# Designing a Minibinder for a Phage Tail Fibre N-Terminal Domain

The target was the phage tail fibre protein N-terminal domain-containing protein from *Hartmannibacter diazotrophicus*; the sequence used may be one domain of it. The binder was a minibinder of 70 residues. Every structure and outcome below was computed by a structure prediction model, and none has been tested at the bench.

Target sequence: MTAAALQMTITTAGLAAVIAAQGDGLQATITEIAVGKGIASAGGFVGYEPAETATALVSETARVPLISGQVLADEGFRVQAQVPATEDVYTIREIGVFLSDGTLLAVWSDPTRLVAATSPLADINFAVDLHLEALPLDALAITVLEPDIPDLTAVLAELLAAATRNHIANIDLDQRCRAAGI

Starting design: DRREYNAAYFSIKPDPNMTKEELEEKEKEFKELAEEIIKLYEEDGIPVEVEVEVVKNENGGYYFILHILI

Folding the sequences together gives this model.
């Protein structure tokens, strides 16, 4: 029911790596998320439709550890990442999720959308969903590094509550942050 | 009318010992960032609104959060 997370495309290489781990009685481990600029074009960069055959981002600019991960009720993972504030300002038009062996498990990009941009003033946080229709959840593991990252639990709870209210019968959208200081 | 939260948001963790003047200055910086973000998305043809939120941390202090609403 959450509308806040990006929906990833699972790669053939990532699927093969998970299946191979399952066959050996092991797990494939998600360890990193990467961001990138997308495809260079005249005057800038553009997003694209990801190919399942992708093995890398087109213009990777940063790779960061996961700051959280959770199992979704309906056969998937939600993972979150934080790209720190940086003087190297760019738009984020592609995201990659990587396994510990370096395999690109999943990729997101979209020619009609922008995720966000980096900023010298603030960190950028985002969540992606991996829907694993063909993969058993017990064949995947998530490693979350314990970096010095802010606890955003209240923000995530508010986002979930807003999404839930939007889907219940009476359309009463209250996105204003009225509960500031709860 | 409905706008949904984007999957991405900006955050700054302020010092819990910030003075009132420091908090006001940080809020001003966040409002300036919001204007930059709106312009950036408009350049891609994506109209957005940006909302500043102050969230109380369980460990003390406050977070300034900039939500992007599409």
């Amino acid at each position: 029911m959450t509308a806040a997370a990006l929906q990833m495309t699972i790669t053939t290489a990532g699927l093969a790596a998970v299946i191979a781990a399952q066959g050996d009685g092991l797990q494939a481990t998600i360890t990193e998320i990467a961001v990138g600029k997308g495809i260079a074009s005249a005057g800038g960069f553009v997003g694209y439709e990801p190919a399942e055959t992708a093995t890398a981002l087109v213009s990777e600019t940063a790779r960061v550890p996961l700051i959280s991960g959770q199992v979704l009720a309906d056969e998937g993972f939600r993972v979150q990442a934080q790209v720190p504030a940086t003087e190297d300002v760019y738009t984020i038009r592609e995201i990659g999720v990587f396994l510990s062996d370096g395999t690109l498990l999943a990729v997101w990009s979209d020619p009609t959308r922008l995720v966000a941009a980096t900023s010298p003033l603030a960190d950028i946080n985002f969540a992606v969903d991996l829907h694993l229709e063909a993969l058993p959840l017990d064949a995947l593991a998530i490693t979350v590094l314990e970096p010095d990252i802010p606890d955003l639990t209240a923000v995530l709870a508010e986002l979930l509550a807003a999404a839930t209210r939007n889907h219940i019968a009476n359309i009463d959208l209250d996105q204003r942050c009225r509960a500031a200081g709860i | 009318d409905r706008r949904e939260y984007n999957a991405a948001y900006f955050s700054i963790k302020p010092d819990p010992n910030m003075t009132k003047e420091e908090l006001e200055e940080k809020e001003k910086e966040f409002k300036e960032l919001a204007e930059e973000i709106i312009k950036l998305y408009e350049e891609d043809g994506i109209p957005v609104e940006v909302e500043v939120e102050v969230v109380k941390n369980e460990n003390g202090g406050y977070y300034f959060i900039l939500h992007i609403l599409i």

The starting design laid its first strand against the target strand containing Asn125. Binder Tyr9 paired with target Asn125 through the backbone, and binder Ser11 did the same with target Asp123. Between them, binder Phe10 pointed into a greasy patch of target Ala117, Ser119, Ala122 and Ile124.

Around that core, the side chain of binder Asn6 hydrogen-bonded to the backbone of target Val115, as did that of Tyr41 on the first helix. Binder Asp44 formed a salt bridge with target Arg93. On the third strand, binder Tyr63 packed against target Pro150 and Leu152. Each design below was compared with the best one so far, the baseline, which at first was this starting design.

## Design 1: Asn6→Ile

The predicted binding outcome for Asn6→Ile, with the baseline as the point of comparison, was a loss. Asn6 sat in the loop before the first strand, where its side chain hydrogen-bonded to the backbone of target Val115. Ile6 could not be placed reliably enough to assign it contacts. The likely reason is polarity: isoleucine's side chain cannot make that hydrogen bond. The baseline stayed as it was.

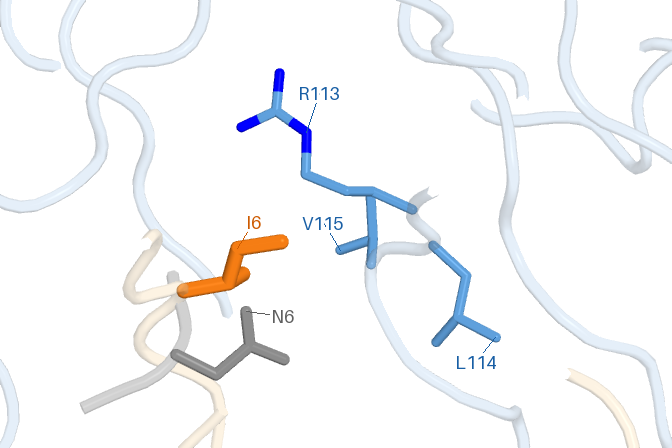
Asn6→Ile, with the old side chain in gray, the new one in orange and target residues Arg113, Leu114 and Val115 in blue. Each close-up shows one of several predicted models, with close polar atoms joined by dashes; the description keeps to bonds found in a majority of the models.

## Design 2: Tyr63→Trp

According to the prediction, the Tyr63→Trp variant bound the target far better than the baseline. On the third strand, Tyr63 had packed against target Pro150 and Leu152; Trp63 kept only the Pro150 contact. The binder also shifted, and Phe30 let go of target Ala122. Tryptophan's broad aromatic face may suit a proline, but a shorter contact list does not explain so large a gain. Trp63 was carried forward into the baseline.

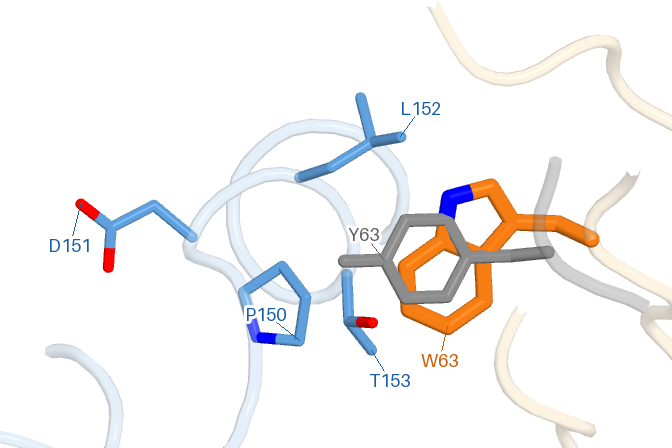
Tyr63→Trp beside target residues Pro150, Asp151, Leu152 and Thr153.

## Design 3: Phe10→Leu

Carrying Phe10→Leu, the binder was predicted to form a weaker interaction with the target than the baseline did. Phe10, on the first strand, had packed against target Ala116, Ala117, Ser119, Ala122 and Ile124. Leu10 kept only Ala122. The pose moved as well, costing Ala8 its contact with target Ile124 and Leu40 its contact with target Thr91. Leucine is greasy too, so the shortfall was probably one of size and aromatic surface. Phe10 stayed.

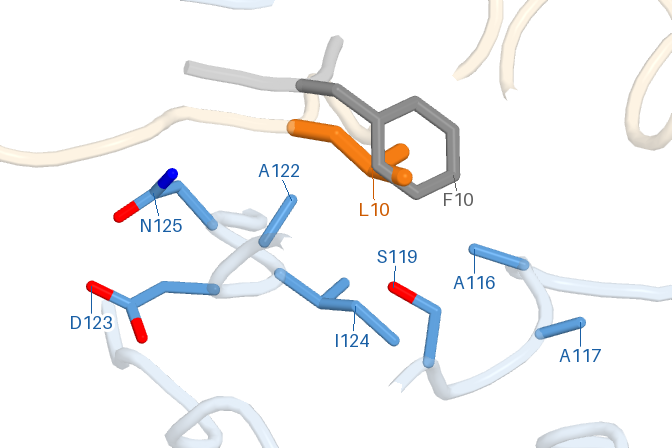
Phe10→Leu in its surroundings of target Ala116, Ala117, Ser119, Ala122, Asp123, Ile124 and Asn125.

## Design 4: Tyr9→Glu and Glu29→Ile

With Tyr9→Glu and Glu29→Ile in place, the binder was predicted to underperform the baseline by a wide margin. Tyr9, on the first strand, had packed on target Asn125 and bonded to it through its backbone. Glu29, on the first helix, had rested against target Leu121. Neither replacement settled into a position clear enough to read. Glutamate offers a charge in place of an aromatic ring, a plausible part of the loss, though the two edits were not separated. Neither was kept.

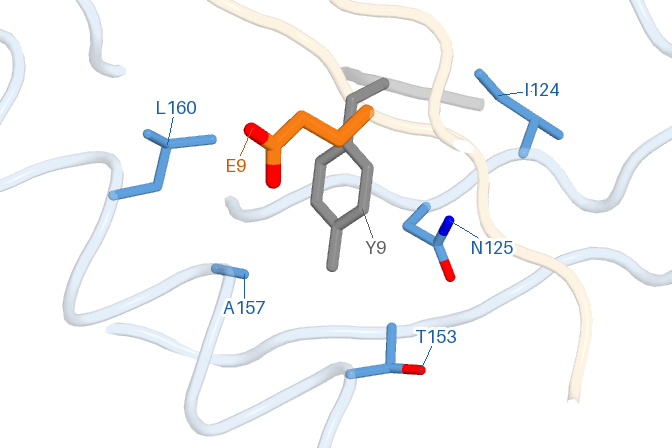
Tyr9→Glu laid onto the earlier design's pose, near target Ile124, Asn125, Thr153, Ala157 and Leu160.

## Design 5: Tyr9→Arg and His67→Arg

The predicted change in binding for Tyr9→Arg with His67→Arg was a large decrease. Tyr9 had the same Asn125 contacts as before, while His67, on the third strand, had no lasting contact with the target. Both arginines were left without a dependable position. Arginine is long but charged, so length alone probably cannot replace the tyrosine ring; the share owed to position 67 is unknown. The baseline was unchanged.

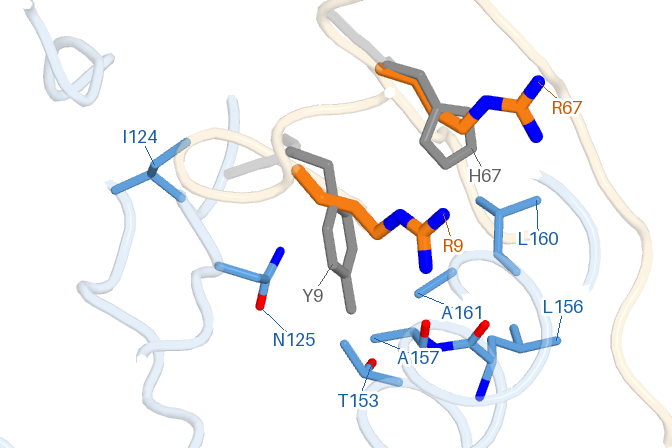
Tyr9→Arg and His67→Arg laid onto the earlier design's pose, near target Ile124, Asn125, Thr153, Leu156, Ala157, Leu160 and Ala161.

## Design 6: Lys13→Asn

The predicted outcome for Lys13→Asn, measured against the baseline, was a large loss. Lys13 followed the first strand and made only light contact with target Gln82, Asp123 and Asp148; Asn13 held none of it steadily. Ala7 also lost its backbone hydrogen bond with target Ala127, and Ala8 its packing on target Ile124, while Ile65 gained target Leu152. Losing a positive charge near two aspartates is a reasonable partial explanation. Lys13 was retained.

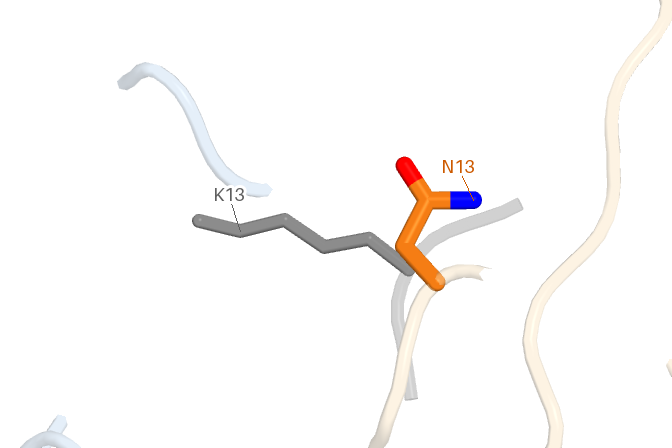
Lys13→Asn, with the old binder laid onto the new pose; no target residue lies close enough to be drawn.

## Design 7: Tyr9→Ser and Phe10→Ile

According to the prediction, the variant with Tyr9→Ser and Phe10→Ile bound the target far worse than the baseline. These neighbors on the first strand had supplied the Asn125 contacts and the packing on target Ala116 through Ile124. With serine and isoleucine there, neither residue had a trustworthy placement. Two aromatic rings were removed at once, which probably left the strand with too little to hold it, but the pair cannot be divided. Both original residues stayed.

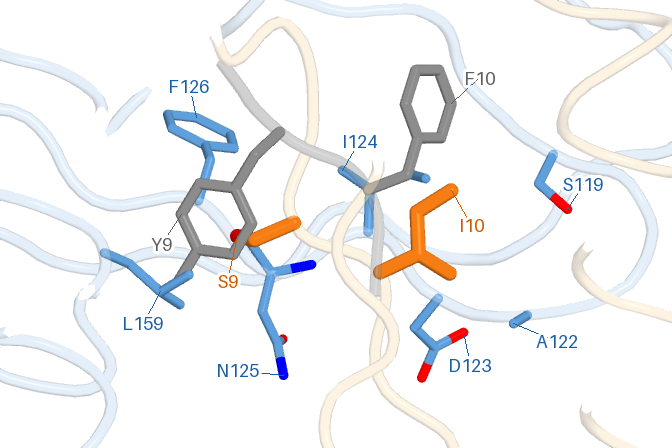
Tyr9→Ser and Phe10→Ile, with target Ser119, Ala122, Asp123, Ile124, Asn125, Phe126 and Leu159.

## Design 8: Tyr9→Ile and Glu53→Asp

Carrying Tyr9→Ile and Glu53→Asp, the binder was predicted to form a far weaker interaction than the baseline's. Tyr9 once more gave up its packing and backbone bonds to target Asn125. Glu53, on the second strand, had made no steady contact. Both new residues were too loosely modelled to interpret. Isoleucine is greasy but has no ring, which suggests that greasiness alone is not enough at position 9, with the caveat that Glu53 changed too. Neither edit was carried on.

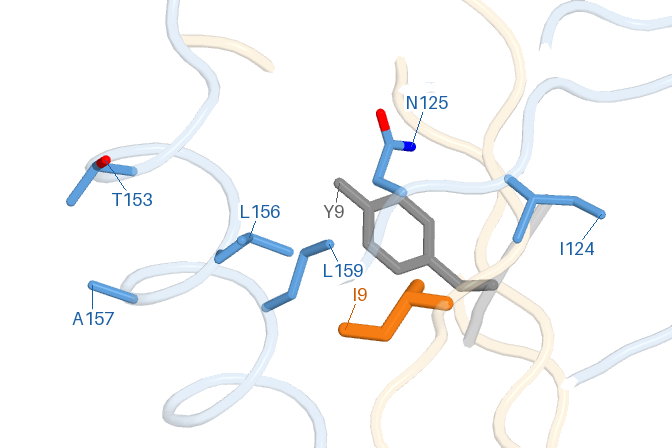
Tyr9→Ile near target Ile124, Asn125, Thr153, Leu156, Ala157 and Leu159.

## Design 9: Arg2→Val and His67→Phe

With Arg2→Val and His67→Phe in place, the binder was predicted to underperform the baseline. Position 2, in the leading loop, had no steady contact before or after. Phe67 gained packing on target Val155 and Leu159, and in the shifted pose Tyr5 picked up target Met1 and Ala3. The contacts therefore do not explain the loss; they show only that added greasy packing was not sufficient. The baseline stood.

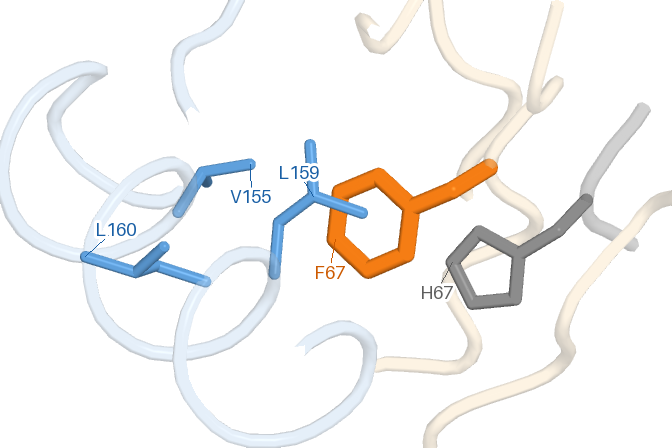
His67→Phe beside target Val155, Leu159 and Leu160.

## Design 10: Tyr5→Phe and Ala8→Ile

The predicted change in binding for Tyr5→Phe with Ala8→Ile was a large decrease. Both positions lie in the leading loop. Phe5 gained packing on target Leu160 and Ala163, whereas Ile8 traded target Ile124 for Val115. As the pose shifted, Asn6 lost its hydrogen bond to the backbone of target Val115, and Leu40 lost target Thr91. The bulkier Ile8 may have crowded the loop, but Tyr5 changed with it. Neither edit was adopted.

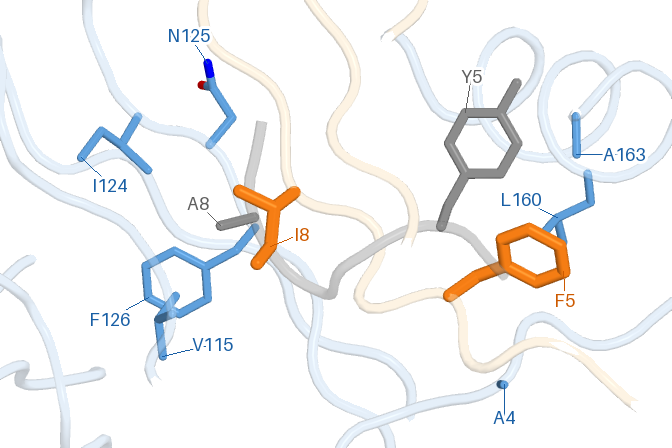
Tyr5→Phe and Ala8→Ile, with the old binder laid onto the new pose, near target Ala4, Val115, Ile124, Asn125, Phe126, Leu160 and Ala163.

## Design 11: Ser11→Tyr and Asp44→Ile

The predicted outcome for Ser11→Tyr with Asp44→Ile, relative to the baseline, was a large loss. Ser11 had paired with target Asp123 through the backbone and hydrogen-bonded to target Asn125. Asp44, on the first helix, had held a salt bridge with target Arg93 and packed on Leu114. Neither replacement could be positioned well enough to list contacts. Isoleucine cannot pair with arginine's charge, a likely contributor, though the larger residue at position 11 may also have mattered. Both originals remained.

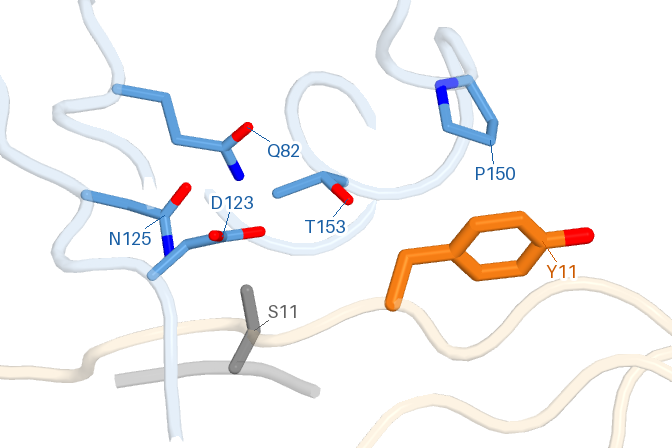
Ser11→Tyr laid onto the earlier design's pose, near target Gln82, Asp123, Asn125, Pro150 and Thr153.

## Design 12: Glu4→Asp

According to the prediction, the Glu4→Asp variant bound the target far worse than the baseline. Glu4, in the leading loop, had only grazed target Ala3, and Asp4 had no lasting contact. The charge was the same and the side chain slightly shorter. The pose shifted, but these contacts do not account for a loss of this size. Glu4 was kept.

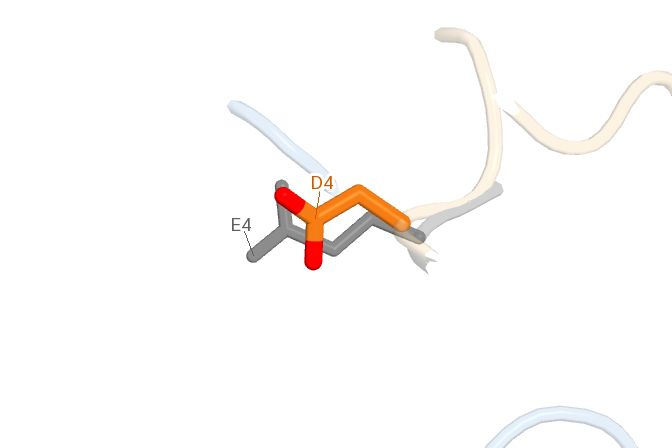
Glu4→Asp, with the old binder laid onto the new pose; no target residue lies close enough to be drawn.

## Design 13: Ala7→Pro and Ile46→Gln

Carrying Ala7→Pro and Ile46→Gln, the binder was predicted to form a stronger interaction with the target than the baseline did. Pro7 gave up the backbone hydrogen bond with target Ala127 but packed on target Ala4, Ala5, Leu6 and Val115, where Ala7 had touched only Leu6. Gln46, in the loop after the first helix, kept target Arg113, added Leu114 and hydrogen-bonded to Leu114's backbone. Asp44 gained a similar bond there. More packing at one site and a polar side chain at the other plausibly helped, in unknown proportion. Both edits joined the baseline.

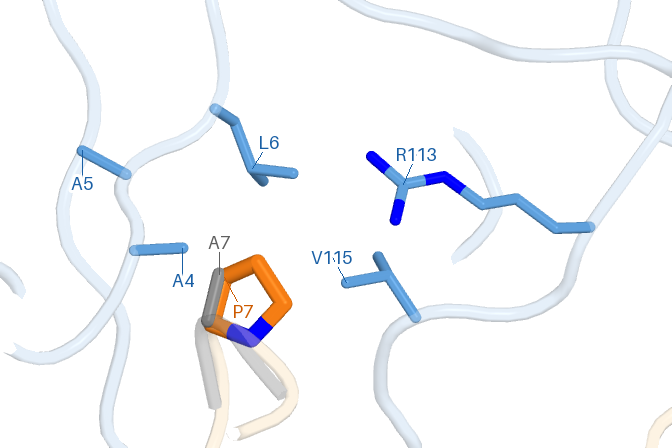
Ala7→Pro, with the old binder laid onto the new pose, near target Ala4, Ala5, Leu6, Arg113 and Val115.

## Design 14: Asn6→Val and Tyr62→Phe

With Asn6→Val and Tyr62→Phe in place, the binder was predicted to fall short of the baseline. Val6 packed on target Val115 but lost the side-chain hydrogen bond to its backbone. Position 62, on the third strand, had no steady contact either way. Ala8 released target Ala116 and Ile124, and Lys13 its hydrogen bond to target Gln82. As with isoleucine earlier, a greasy side chain probably could not replace asparagine's polar one. The baseline did not change.

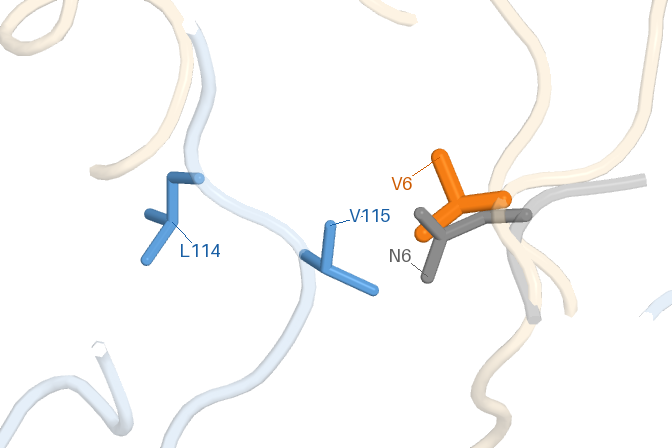
Asn6→Val beside target Leu114 and Val115.

## Design 15: Leu40→Phe

The predicted change in binding for Leu40→Phe was a large decrease. On the first helix, Phe40 kept Leu40's packing on target Thr91 and Leu114 and added Ala117. Elsewhere, Lys13 lost its hydrogen bond to target Gln82, and Gln46 lost its packing on target Leu114. The larger ring may have disturbed its surroundings, though the contacts only hint at this. Leu40 stayed.

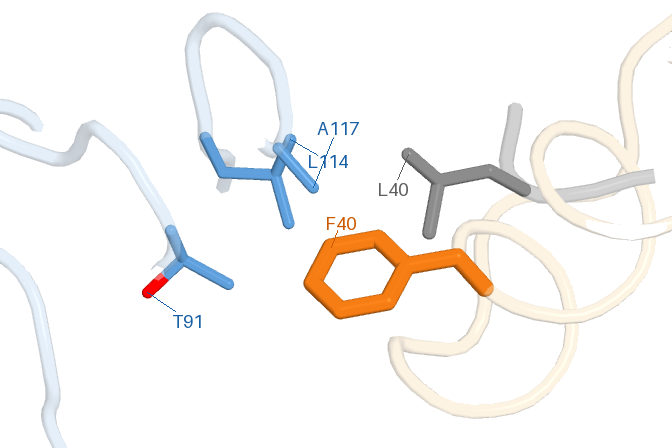
Leu40→Phe near target Thr91, Leu114 and Ala117.

## Design 16: Phe10→Tyr and Trp63→Tyr

The predicted outcome for Phe10→Tyr with Trp63→Tyr, against the baseline, was a large loss. Tyr10 kept most of the greasy packing and added a hydrogen bond to the backbone of target Ala117. Tyr63 left target Asp148, Ile149 and Pro150 for Val155 and Leu159. The pose shifted, and Tyr5, Pro7 and Ala8 each lost a contact. Undoing the tryptophan probably contributed, since that edit alone had brought a large predicted gain; the effect of Tyr10 remains unresolved. Neither edit was kept.

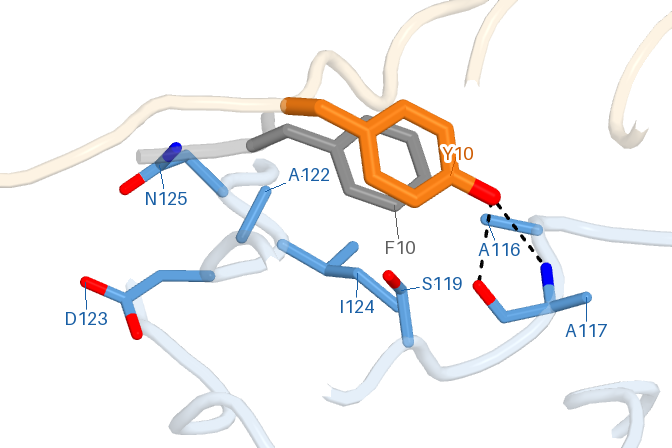
Phe10→Tyr near target Ala116, Ala117, Ser119, Ala122, Asp123, Ile124 and Asn125.

## Design 17: Ser11→Thr and Leu33→Met

According to the prediction, the variant with Ser11→Thr and Leu33→Met bound the target better than the baseline. Thr11 preserved both the backbone pairing with target Asp123 and the hydrogen bond to target Asn125. Met33, on the first helix, kept target Leu121 and added Ala122. Threonine retains serine's hydroxyl, which fits the unchanged bonds, but the gain cannot be assigned to either edit. Both were carried forward.

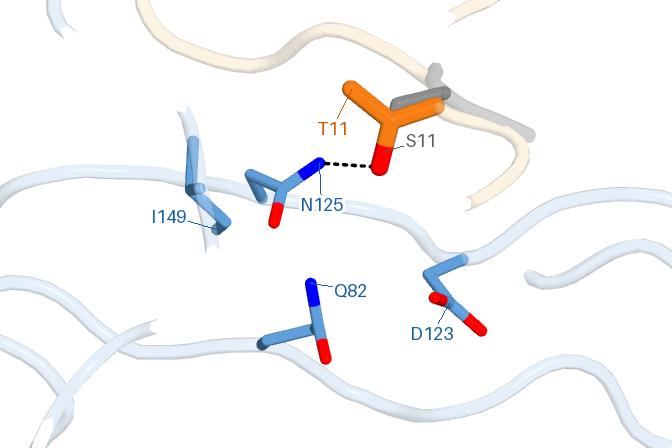
Ser11→Thr near target Gln82, Asp123, Asn125 and Ile149.

## The final design

The last design was the overall best, predicted to bind far better than the starting one. It carried Ala7→Pro, Ser11→Thr, Leu33→Met, Ile46→Gln and Tyr63→Trp.

Final design: DRREYNPAYFTIKPDPNMTKEELEEKEKEFKEMAEEIIKLYEEDGQPVEVEVEVVKNENGGYWFILHILI

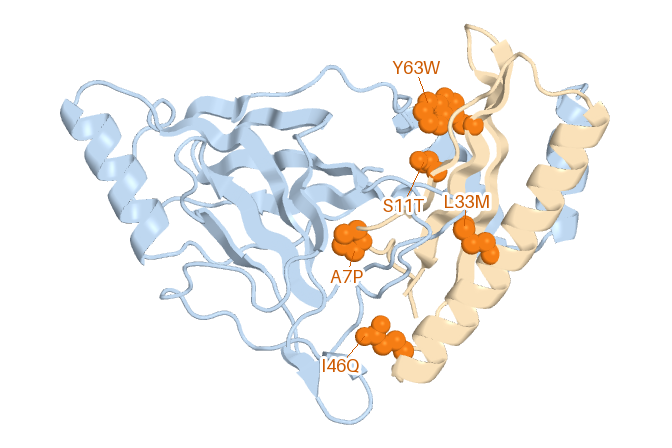
The whole final complex, with the target in pale blue, the binder in pale orange and the side chains that differ from the start as orange spheres.

## What this target wants from a binder

The predictions favored a first strand paired with target Asp123 and Asn125 and carrying aromatic residues at positions 9 and 10. Glutamate, arginine, serine and isoleucine at position 9 all came with large predicted losses, although each had a partner edit. At position 10, leucine alone was worse; isoleucine and tyrosine also appeared in losing designs, but never alone. Position 11 suited a small hydroxyl residue, serine or threonine.

Near target Val115, position 6 called for a polar side chain that can reach the backbone: isoleucine alone and valine with a partner both fell short. Proline at position 7 and glutamine at 46 came in together with a predicted gain, so their shares are unknown. Position 13 favored lysine, close to acidic target residues, and position 44 probably favors an acid facing target Arg93, though its loss was tested only alongside another edit.

Position 63 gave the clearest single gain, with tryptophan against target Pro150. Leucine suited position 40 better than phenylalanine did. The predictions advise against adding greasy bulk merely to gain contacts, since several designs did so and still fell behind. They also advise caution at quiet positions such as Glu4, where a small edit came with a large predicted loss that the contacts do not explain.